A binder for this site on a DUF2203 domain-containing protein has to cover nonpolar side chains that lie among charged ones, on a surface assembled from helices, strands and loops. Burying the former is generally favorable, whereas burying a charge without a partner carries a cost. Both the structures and the effects on binding described here come from computation, not measurement.

Target sequence: MRSSKDRVLRDSDRSPLAGTGVEVGPGAGVGRSTPLRKTGPVPHTGAVFTLAQARHLVATLQPRIGELIRLRADLAELRADLADGGLSPLGGLAEIKGLEARLHGVVDELHEHDIQVKGIAPVLLDFPGERAGRPVLWCWLEGDTDVRWYHRVECGFAGRRPV

Starting binder, a 74-residue minibinder: SKEERIRILFELNRDLMEHLFGPASEELRRRAEEFWEEDLPPKLERKSDRELLLEASDFLYNEMERDAARRARQ

Predicted complex (target, then binder):
């Protein structure tokens, strides 16, 4: 019977959809003295996704990922139009600032789900995880139909392997 | 042009990294410009936009993450 191992999948401990946010870390009551401060985009230590959880979260966040891609495309076009001192049908510097703010808001939401946003051109999302007792990152790259790759934390994207 | 297209997207990624990790130190900003000016150009003819941008994103993320971690230890 695998009921205790099923509970080890941590469905009760950490929602992969992160409705509650950041609270899961080692030694939950103690671990939040300093490392959980959001001074930057570093995800909190101890967030660990299973492959299934990463897959589910990517699927749930597809509308937000789509918005990120559209905002990036608009920003790229606007910056290209303005780069030579030209005009753009998308607007000028005020419109750049507005698009940047919206793009940052989407990225911040992904970060609040403990997703590492490694880039937006292309969109590359890494999910802290564990495989065979080792820390890994489950990888989703713009265009992937699902999370099908991982790499060791120290190896980066170039060290990607199929799951 | 390919170079202009890549530069725009590189700068978008760099700006994102500063949003995520906070403002880059002057040294890190200089290293990013060196990456753009010295490391990337020999590759423009040999690699696709996607390959170049993935290398650039990996560079930017790793450098900014290291810089932020250094500040956090102070």
């Amino acid at each position: 019977m695998r009921s205790s191992k099923d509970r080890v999948l941590r469905d009760s401990d950490r929602s992969p959809l992160a409705g509650t946010g950041v609270e899961v870390g080692p030694g939950a009551g103690v671990g939040r003295s300093t490392p959980l401060r959001k001074t930057g985009p570093v995800p909190h230590t101890g967030a660990v996704f299973t492959l299934a959880q990463a897959r589910h979260l990517v699927a749930t966040l597809q509308p937000r990922i789509g918005e990120l891609i559209r905002l990036r495309a608009d920003l790229a076009e606007l910056r290209a139009d303005l780069a030579d001192g030209g005009l753009s049908p998308l607007g000028g510097l005020a419109e750049i600032k507005g698009l940047e703010a919206r793009l940052h808001g989407v990225v911040d939401e992904l970060h609040e789900h403990d997703i590492q946003v490694k880039g937006i051109a292309p969109v590359l999302l890494d999910f802290p995880g564990e495989r065979a007792g080792r820390p890994v990152l489950w990888c989703w790259l713009e265009g992937d139909t699902d999370v099908r790759w991982y790499h060791r934390v120290e190896c980066g994207f170039a060290g990607r392997r199929p799951v | 042009s390919k170079e202009e297209r890549i530069r725009i997207l590189f700068e978008l990624n760099r700006d994102l990294m500063e949003h995520l990790f906070g403002p880059a130190s002057e040294e890190l900003r200089r290293r990013a410009e060196e990456f753009w000016e010295e490391d990337l150009p020999p590759k423009l003819e040999r690699k696709s936009d996607r390959e170049l941008l993935l290398e650039a994103s990996d560079f930017l993320y790793n450098e900014m993450e290291r810089d932020a971690a250094r500040r956090a230890r102070q």

Initially, the binder's first helix lays I8, L12 and L16 along target L75, A76, R79, A80, V107 and I120, while its third helix sets L54 against target P122, L141 and F157. Each trial modifies the best design so far and is judged against it.

In trial 1, L9M/Y61L is predicted to be neutral for binding to the target. On the first helix, M9 keeps the contact with target A121 and adds R72. On the third, L61 retains target K118 but loses V117, which the tyrosine reached. The pose shifts, and binder H19 loses its hydrogen bonds to target H104 and D108. Gains and losses may offset each other, and the starting design stays.

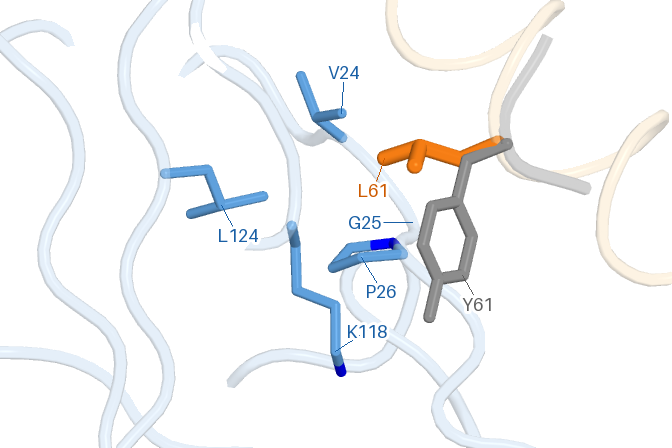
Y61L near target K118 and L124, with the old binder laid onto the new pose, the old side chain in gray, the new in orange and target residues in blue. The close-ups each come from a single predicted structure, whose polar contacts are dashed; the description keeps to bonds found in a majority of the models.

In trial 2, D58E/Y61W is expected to render the binder more potent at binding the target. Both edits are on the third helix. D58 only grazes target F157, whereas the longer E58 rests on G156 and hydrogen bonds to the F157 backbone. W61 keeps target V117 and K118 and adds Q116, plausibly because its larger ring covers more of that strand. Binder N13 and M17 also gain packing. Either edit could be responsible, and both are carried forward.

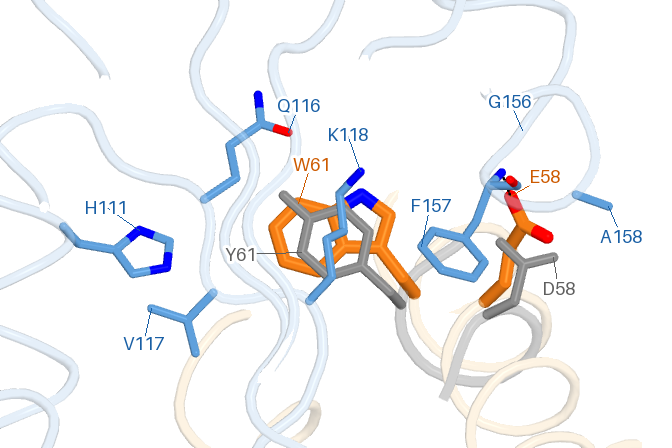
Y61W and D58E with target Q116, V117, K118, G156 and F157.

In trial 3, the E4D/L9I/E11D/L54I variant is modelled as binding less tightly than the best design so far. On the first helix, D4 makes no stable contact, I9 still meets target A121, and D11 only brushes target R79, as E11 did. I54 keeps target P122, L141 and F157 but loses L124, and binder N13 loses its packing on target A121. Isoleucine branches closer to the backbone than leucine and may fit this nonpolar patch less well, although the edit is not isolated. The set is dropped.

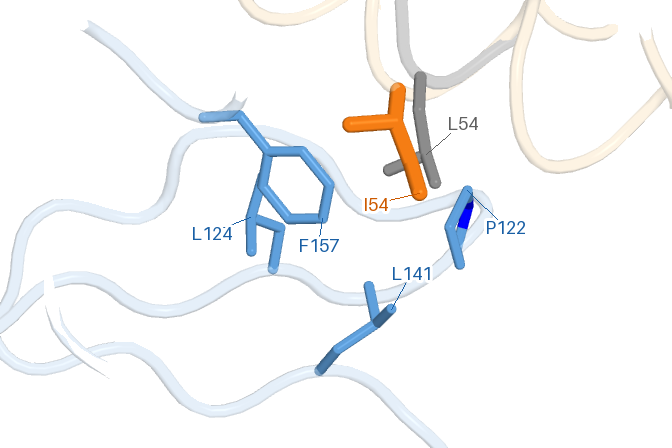
L54I with target P122, L124, L141 and F157.

In trial 4, the L9F/S57Q substitutions are neutral with respect to predicted affinity. F9 extends beyond target A121 to R72 and A76. On the third helix, S57 scarcely reaches the target, whereas Q57 lies against G119 and hydrogen bonds to the backbone of A121 and P122. However, the pose moves and binder I8, N13 and M17 each lose packing, which may cancel the gains. Neither edit is kept.

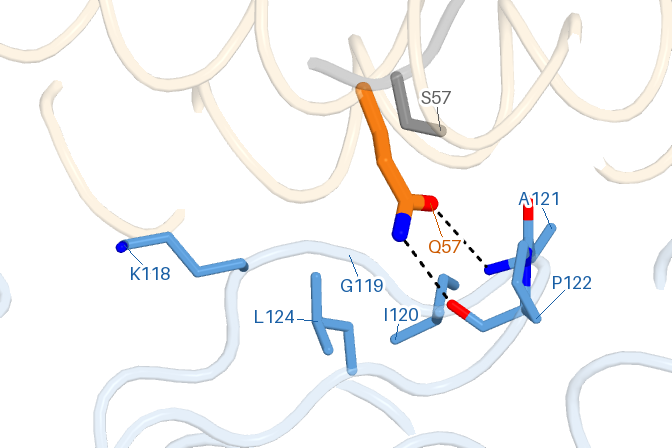
S57Q with target G119, A121 and P122.

In trial 5, L9Y/L20M is computed to be neutral for binding. Y9 reaches the same target residues as F9, and M20, further along the first helix, adds target V107 to the leucine's contact with H111. The pose shifts with the same losses as in trial 4, suggesting that an aromatic ring at position 9 trades contacts elsewhere for its own. The best design so far is unchanged.

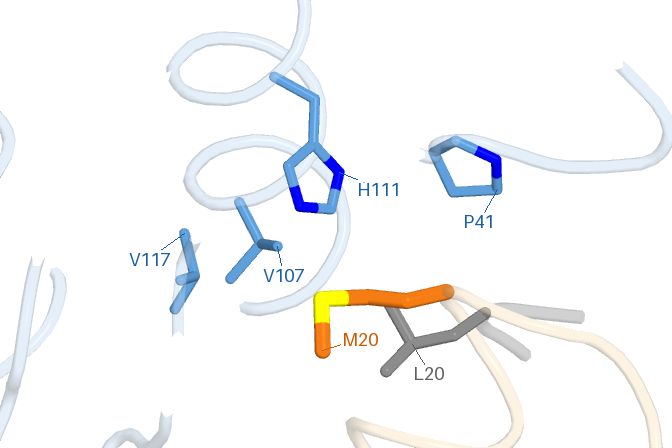
L20M with target V107 and H111.

In trial 6, D49E/L54F renders the binder far less potent in the prediction. Position 49, on the third helix, has no stable contact with either side chain. F54, like I54, retains target P122, L141 and F157 but loses L124. Binder I8 also loses target R79, and H19 its hydrogen bond to target H104. With both replacements of L54 appearing in weaker variants, the patch seems to prefer the shape of leucine. The pair is discarded.

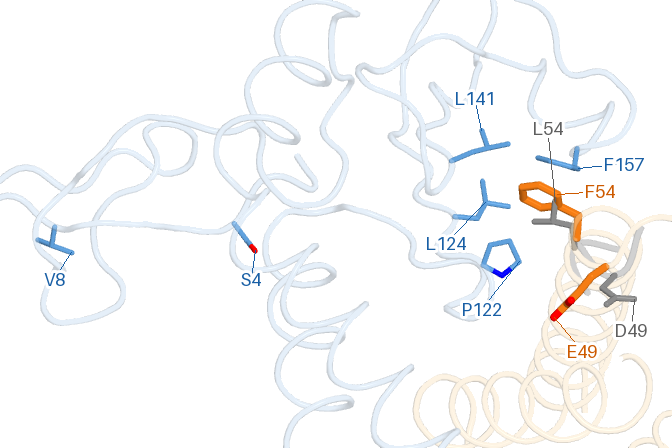
L54F and D49E, with target P122, L124, L141 and F157 among the residues drawn.

In trial 7, the R5Y/I8D/M17Q/E58M variant is expected to bind far less tightly than the best design so far. On the first helix, Y5 loses the arginine's contact with target A80, and D8 loses the isoleucine's packing on target A76, R79 and A80. Q17 exchanges packing on target K118 for a hydrogen bond to its backbone, while M58 gives up the backbone bond to target F157 and lies against K118 and F157. The pose shifts. A carboxylate in place of nonpolar I8 is a plausible cause, though not a proven one, and none of the edits is retained.

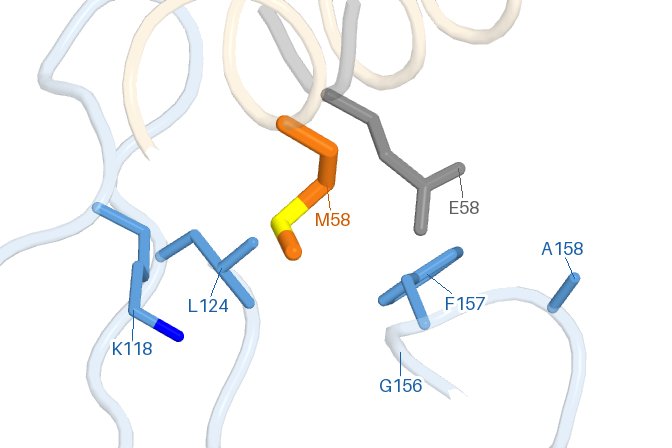
E58M with target K118, G156 and F157.

In trial 8, the R5Q/E11P substitutions sharply reduce predicted affinity. Q5 loses target A80, and P11, like E11, barely reaches target R79. In the shifted pose, binder L12 and N13 gain packing, but I8 loses target A76 and R79. Proline lacks a backbone amide hydrogen and may distort the first helix. The loss of R5, shared with trial 7, may also matter. Both edits are dropped.

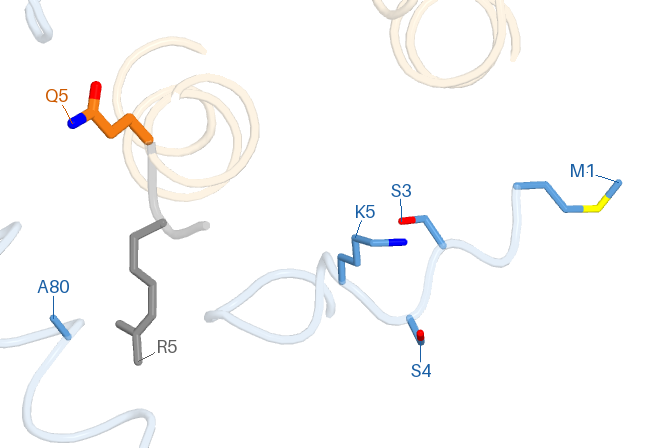
R5Q with target S4, K5 and A80.

In trial 9, R14Y/L20T is predicted to be beneficial for binding. Position 14, on the first helix, has no stable contact before or after. The smaller, more polar T20 keeps target H111 and adds P43. The pose changes, bringing binder L16 onto target V117 while I8, N13 and H19 each lose an interaction. These mixed changes do not clearly explain the gain. Both edits are carried forward.

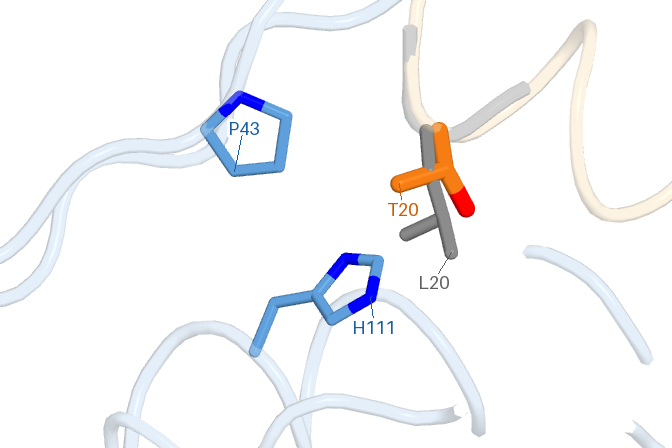
L20T with target P43 and H111, the old binder laid onto the new pose.

In trial 10, I6V/R46A is expected to leave the binder neither more nor less potent. Position 6, on the first helix, and position 46, in a loop, make no lasting target contact in either form, which fits the outcome. The pose shifts and binder F21 leaves target P43 without evident cost. The edits are not kept.

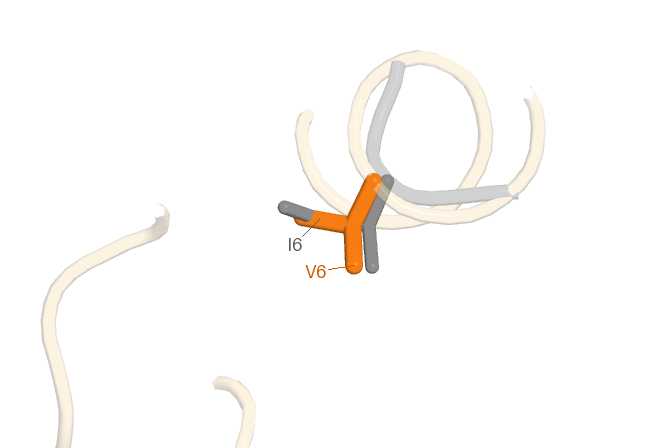
I6V, with no target residue close enough to be drawn.

In trial 11, the E4A/L28M/P41V/R70E variant is modelled as binding more tightly than the best design so far. Binder position 4 is on the first helix, 28 and 41 are on the second, and 70 is on the third. None contacts the target steadily, before or after. As the pose shifts, binder I8 regains target R79, Y14 meets target L9, and F21 leaves target P43. The benefit is presumably indirect, perhaps through helix stability or overall charge, and the whole set is carried forward.

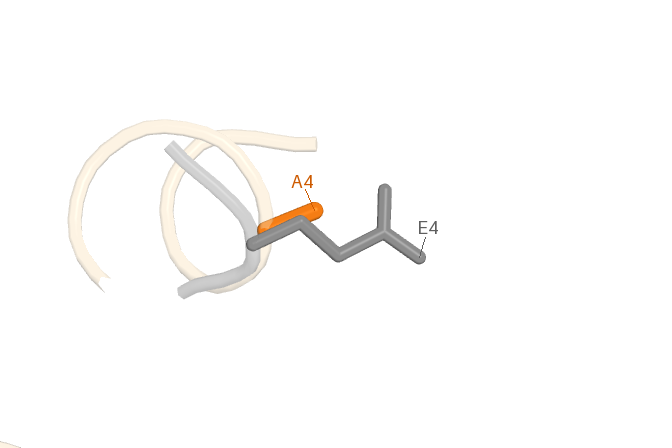
E4A, with no target residue near enough to be shown.

In trial 12, the L12H/E65I substitutions greatly reduce computed affinity. Position 65, on the third helix, stays out of contact. H12 keeps the leucine's neighbors, target L75, A76 and R79, adds I120, and hydrogen bonds to R79 and the A76 backbone. The pose shifts, and binder R7 and I8 lose target S4 and R79, respectively. The new bonds probably fail to repay the cost of placing a polar ring in a largely nonpolar spot. The pair is discarded.

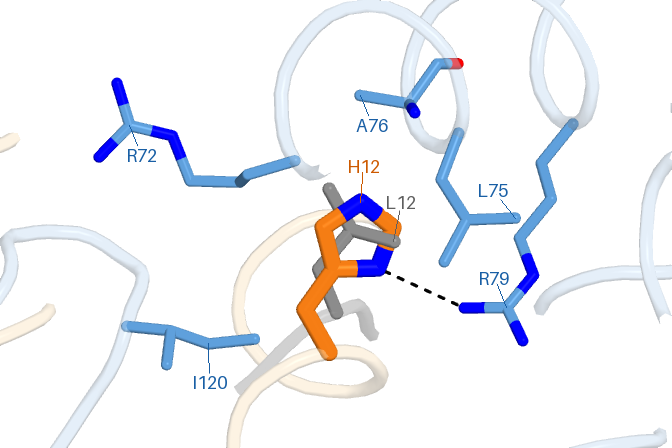
L12H with target L75, A76, R79 and I120.

In trial 13, L9K/E58R is predicted to be neutral for binding. K9 meets target A121 as the leucine did, presumably through its aliphatic stem. E58 by now only skims the target loop from C155 to A158, and R58 hydrogen bonds to the backbone of target E154. With the pose shifting, binder L12 gains target R72 and R7 loses target S4. Both positions appear to tolerate a positive charge, but neither edit is kept.

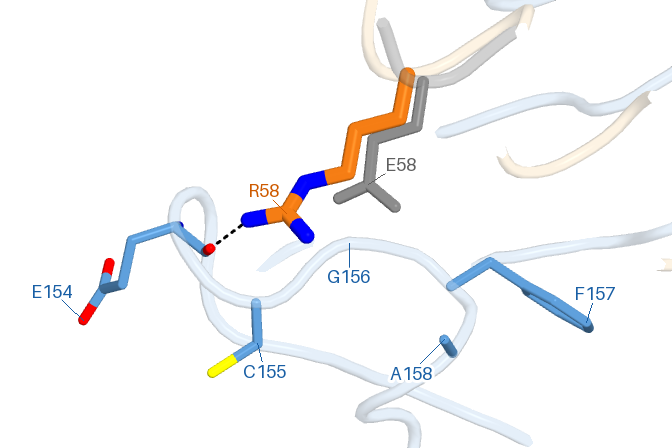
E58R with target residues E154 through A158.

In trial 14, I6V/T20Q/E58D/R66E leaves the binder's expected potency about the same. Positions 6 and 66 remain out of contact. Where T20 meets only target H111, Q20 also reaches target P41 and V107 and hydrogen bonds to H111 and the V117 backbone. D58 settles on target G156 and F157, bonding to the backbone of F157 and A158, while binder L53 loses target A121. The new hydrogen bonds may merely replace bonds to water. The best design so far stands.

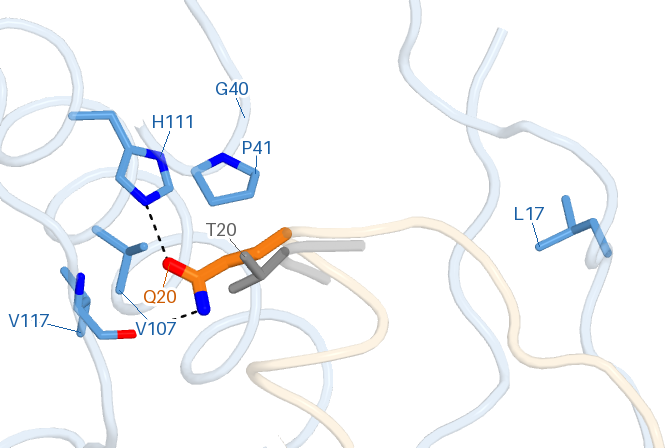
T20Q with target P41, V107, H111 and V117.

In trial 15, the Y14F/T20Q/K43E/E58D variant is computed to bind about as tightly as the best design so far. F14 loses the tyrosine's contact with target L9, binder R7 loses target S4, and position 43, on the second helix, stays out of contact. Q20 repeats its interactions from trial 14, but D58 now only grazes target G156 and F157, suggesting that its backbone bonds are not dependable. The edits are set aside.

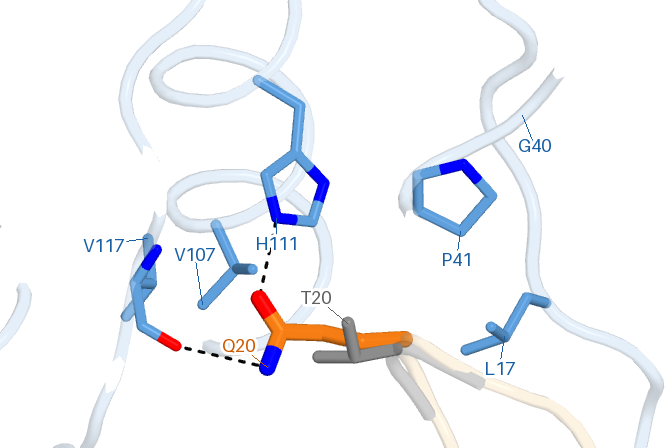
T20Q alongside target P41, V107, H111 and V117.

In trial 16, the E11K/L16M substitutions are neutral with respect to predicted affinity. E11 rests on target V8 and forms a salt bridge with target R79, whereas K11 brings a like charge near R79 and lies against target L17 and A18. M16 preserves the leucine's contacts with target V107, V117, G119 and I120. In the shifted pose, binder R7, L12 and Y14 lose packing, but R7 and F10 reach target P16 and R7 bonds to the backbone of target R14, which may compensate. Neither edit is kept.

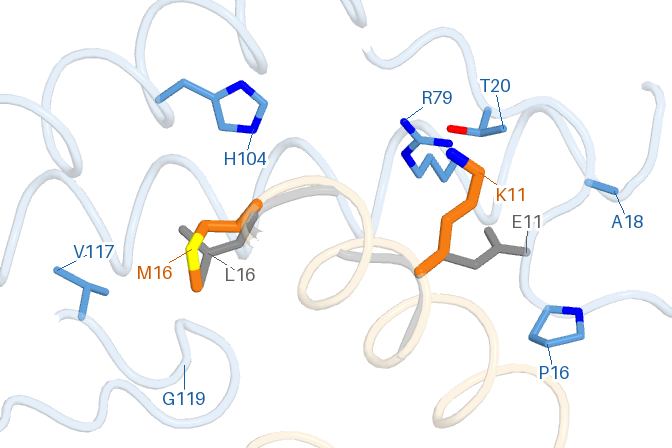
L16M and E11K with target A18, R79, V117 and G119, the old binder laid onto the new pose.

The best design overall is that of trial 11, which combines D58E/Y61W, R14Y/L20T and E4A/L28M/P41V/R70E. It is predicted to bind far better than the starting design, with a confidently modelled interface.

Final binder sequence: SKEARIRILFELNYDLMEHTFGPASEEMRRRAEEFWEEDLVPKLERKSDRELLLEASEFLWNEMERDAAERARQ

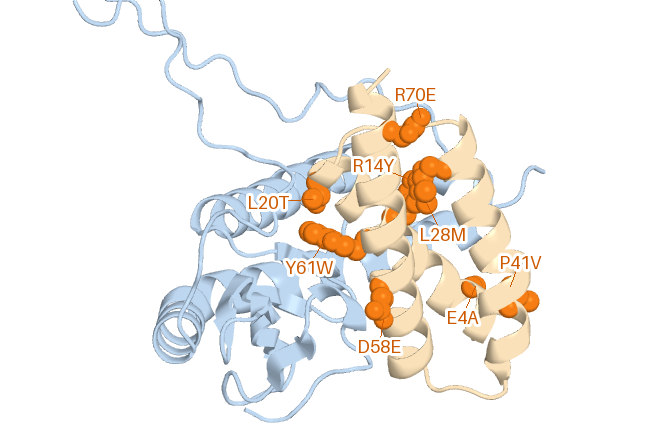
The whole final complex, with the target in pale blue, the binder in pale orange and side chains that differ from the start as orange spheres.

For this target, the predictions favor a nonpolar face on the binder's first helix: I8 and L12 against target L75, A76, R79 and A80, and leucine or methionine at 16 against target V107, V117 and I120. Around that face, binder N13 hydrogen bonds to the backbone of target I120 and A121, H19 bonds to target D108, and D15 and E11 pair with target R79, although the E11 bridge appears dispensable. On the third helix, the predictions favor leucine at 54 against target P122, L141 and F157, and tryptophan at 61 across target Q116 to K118. Positions 9 and 58 accept varied side chains, and threonine or glutamine suits position 20.

The less favored designs carry polar residues at 8 or 12, isoleucine or phenylalanine at 54, proline within the first helix, or a replacement for R5. Because every edit was made alongside others, these preferences are inferences, and additional contacts or hydrogen bonds do not by themselves imply tighter predicted binding.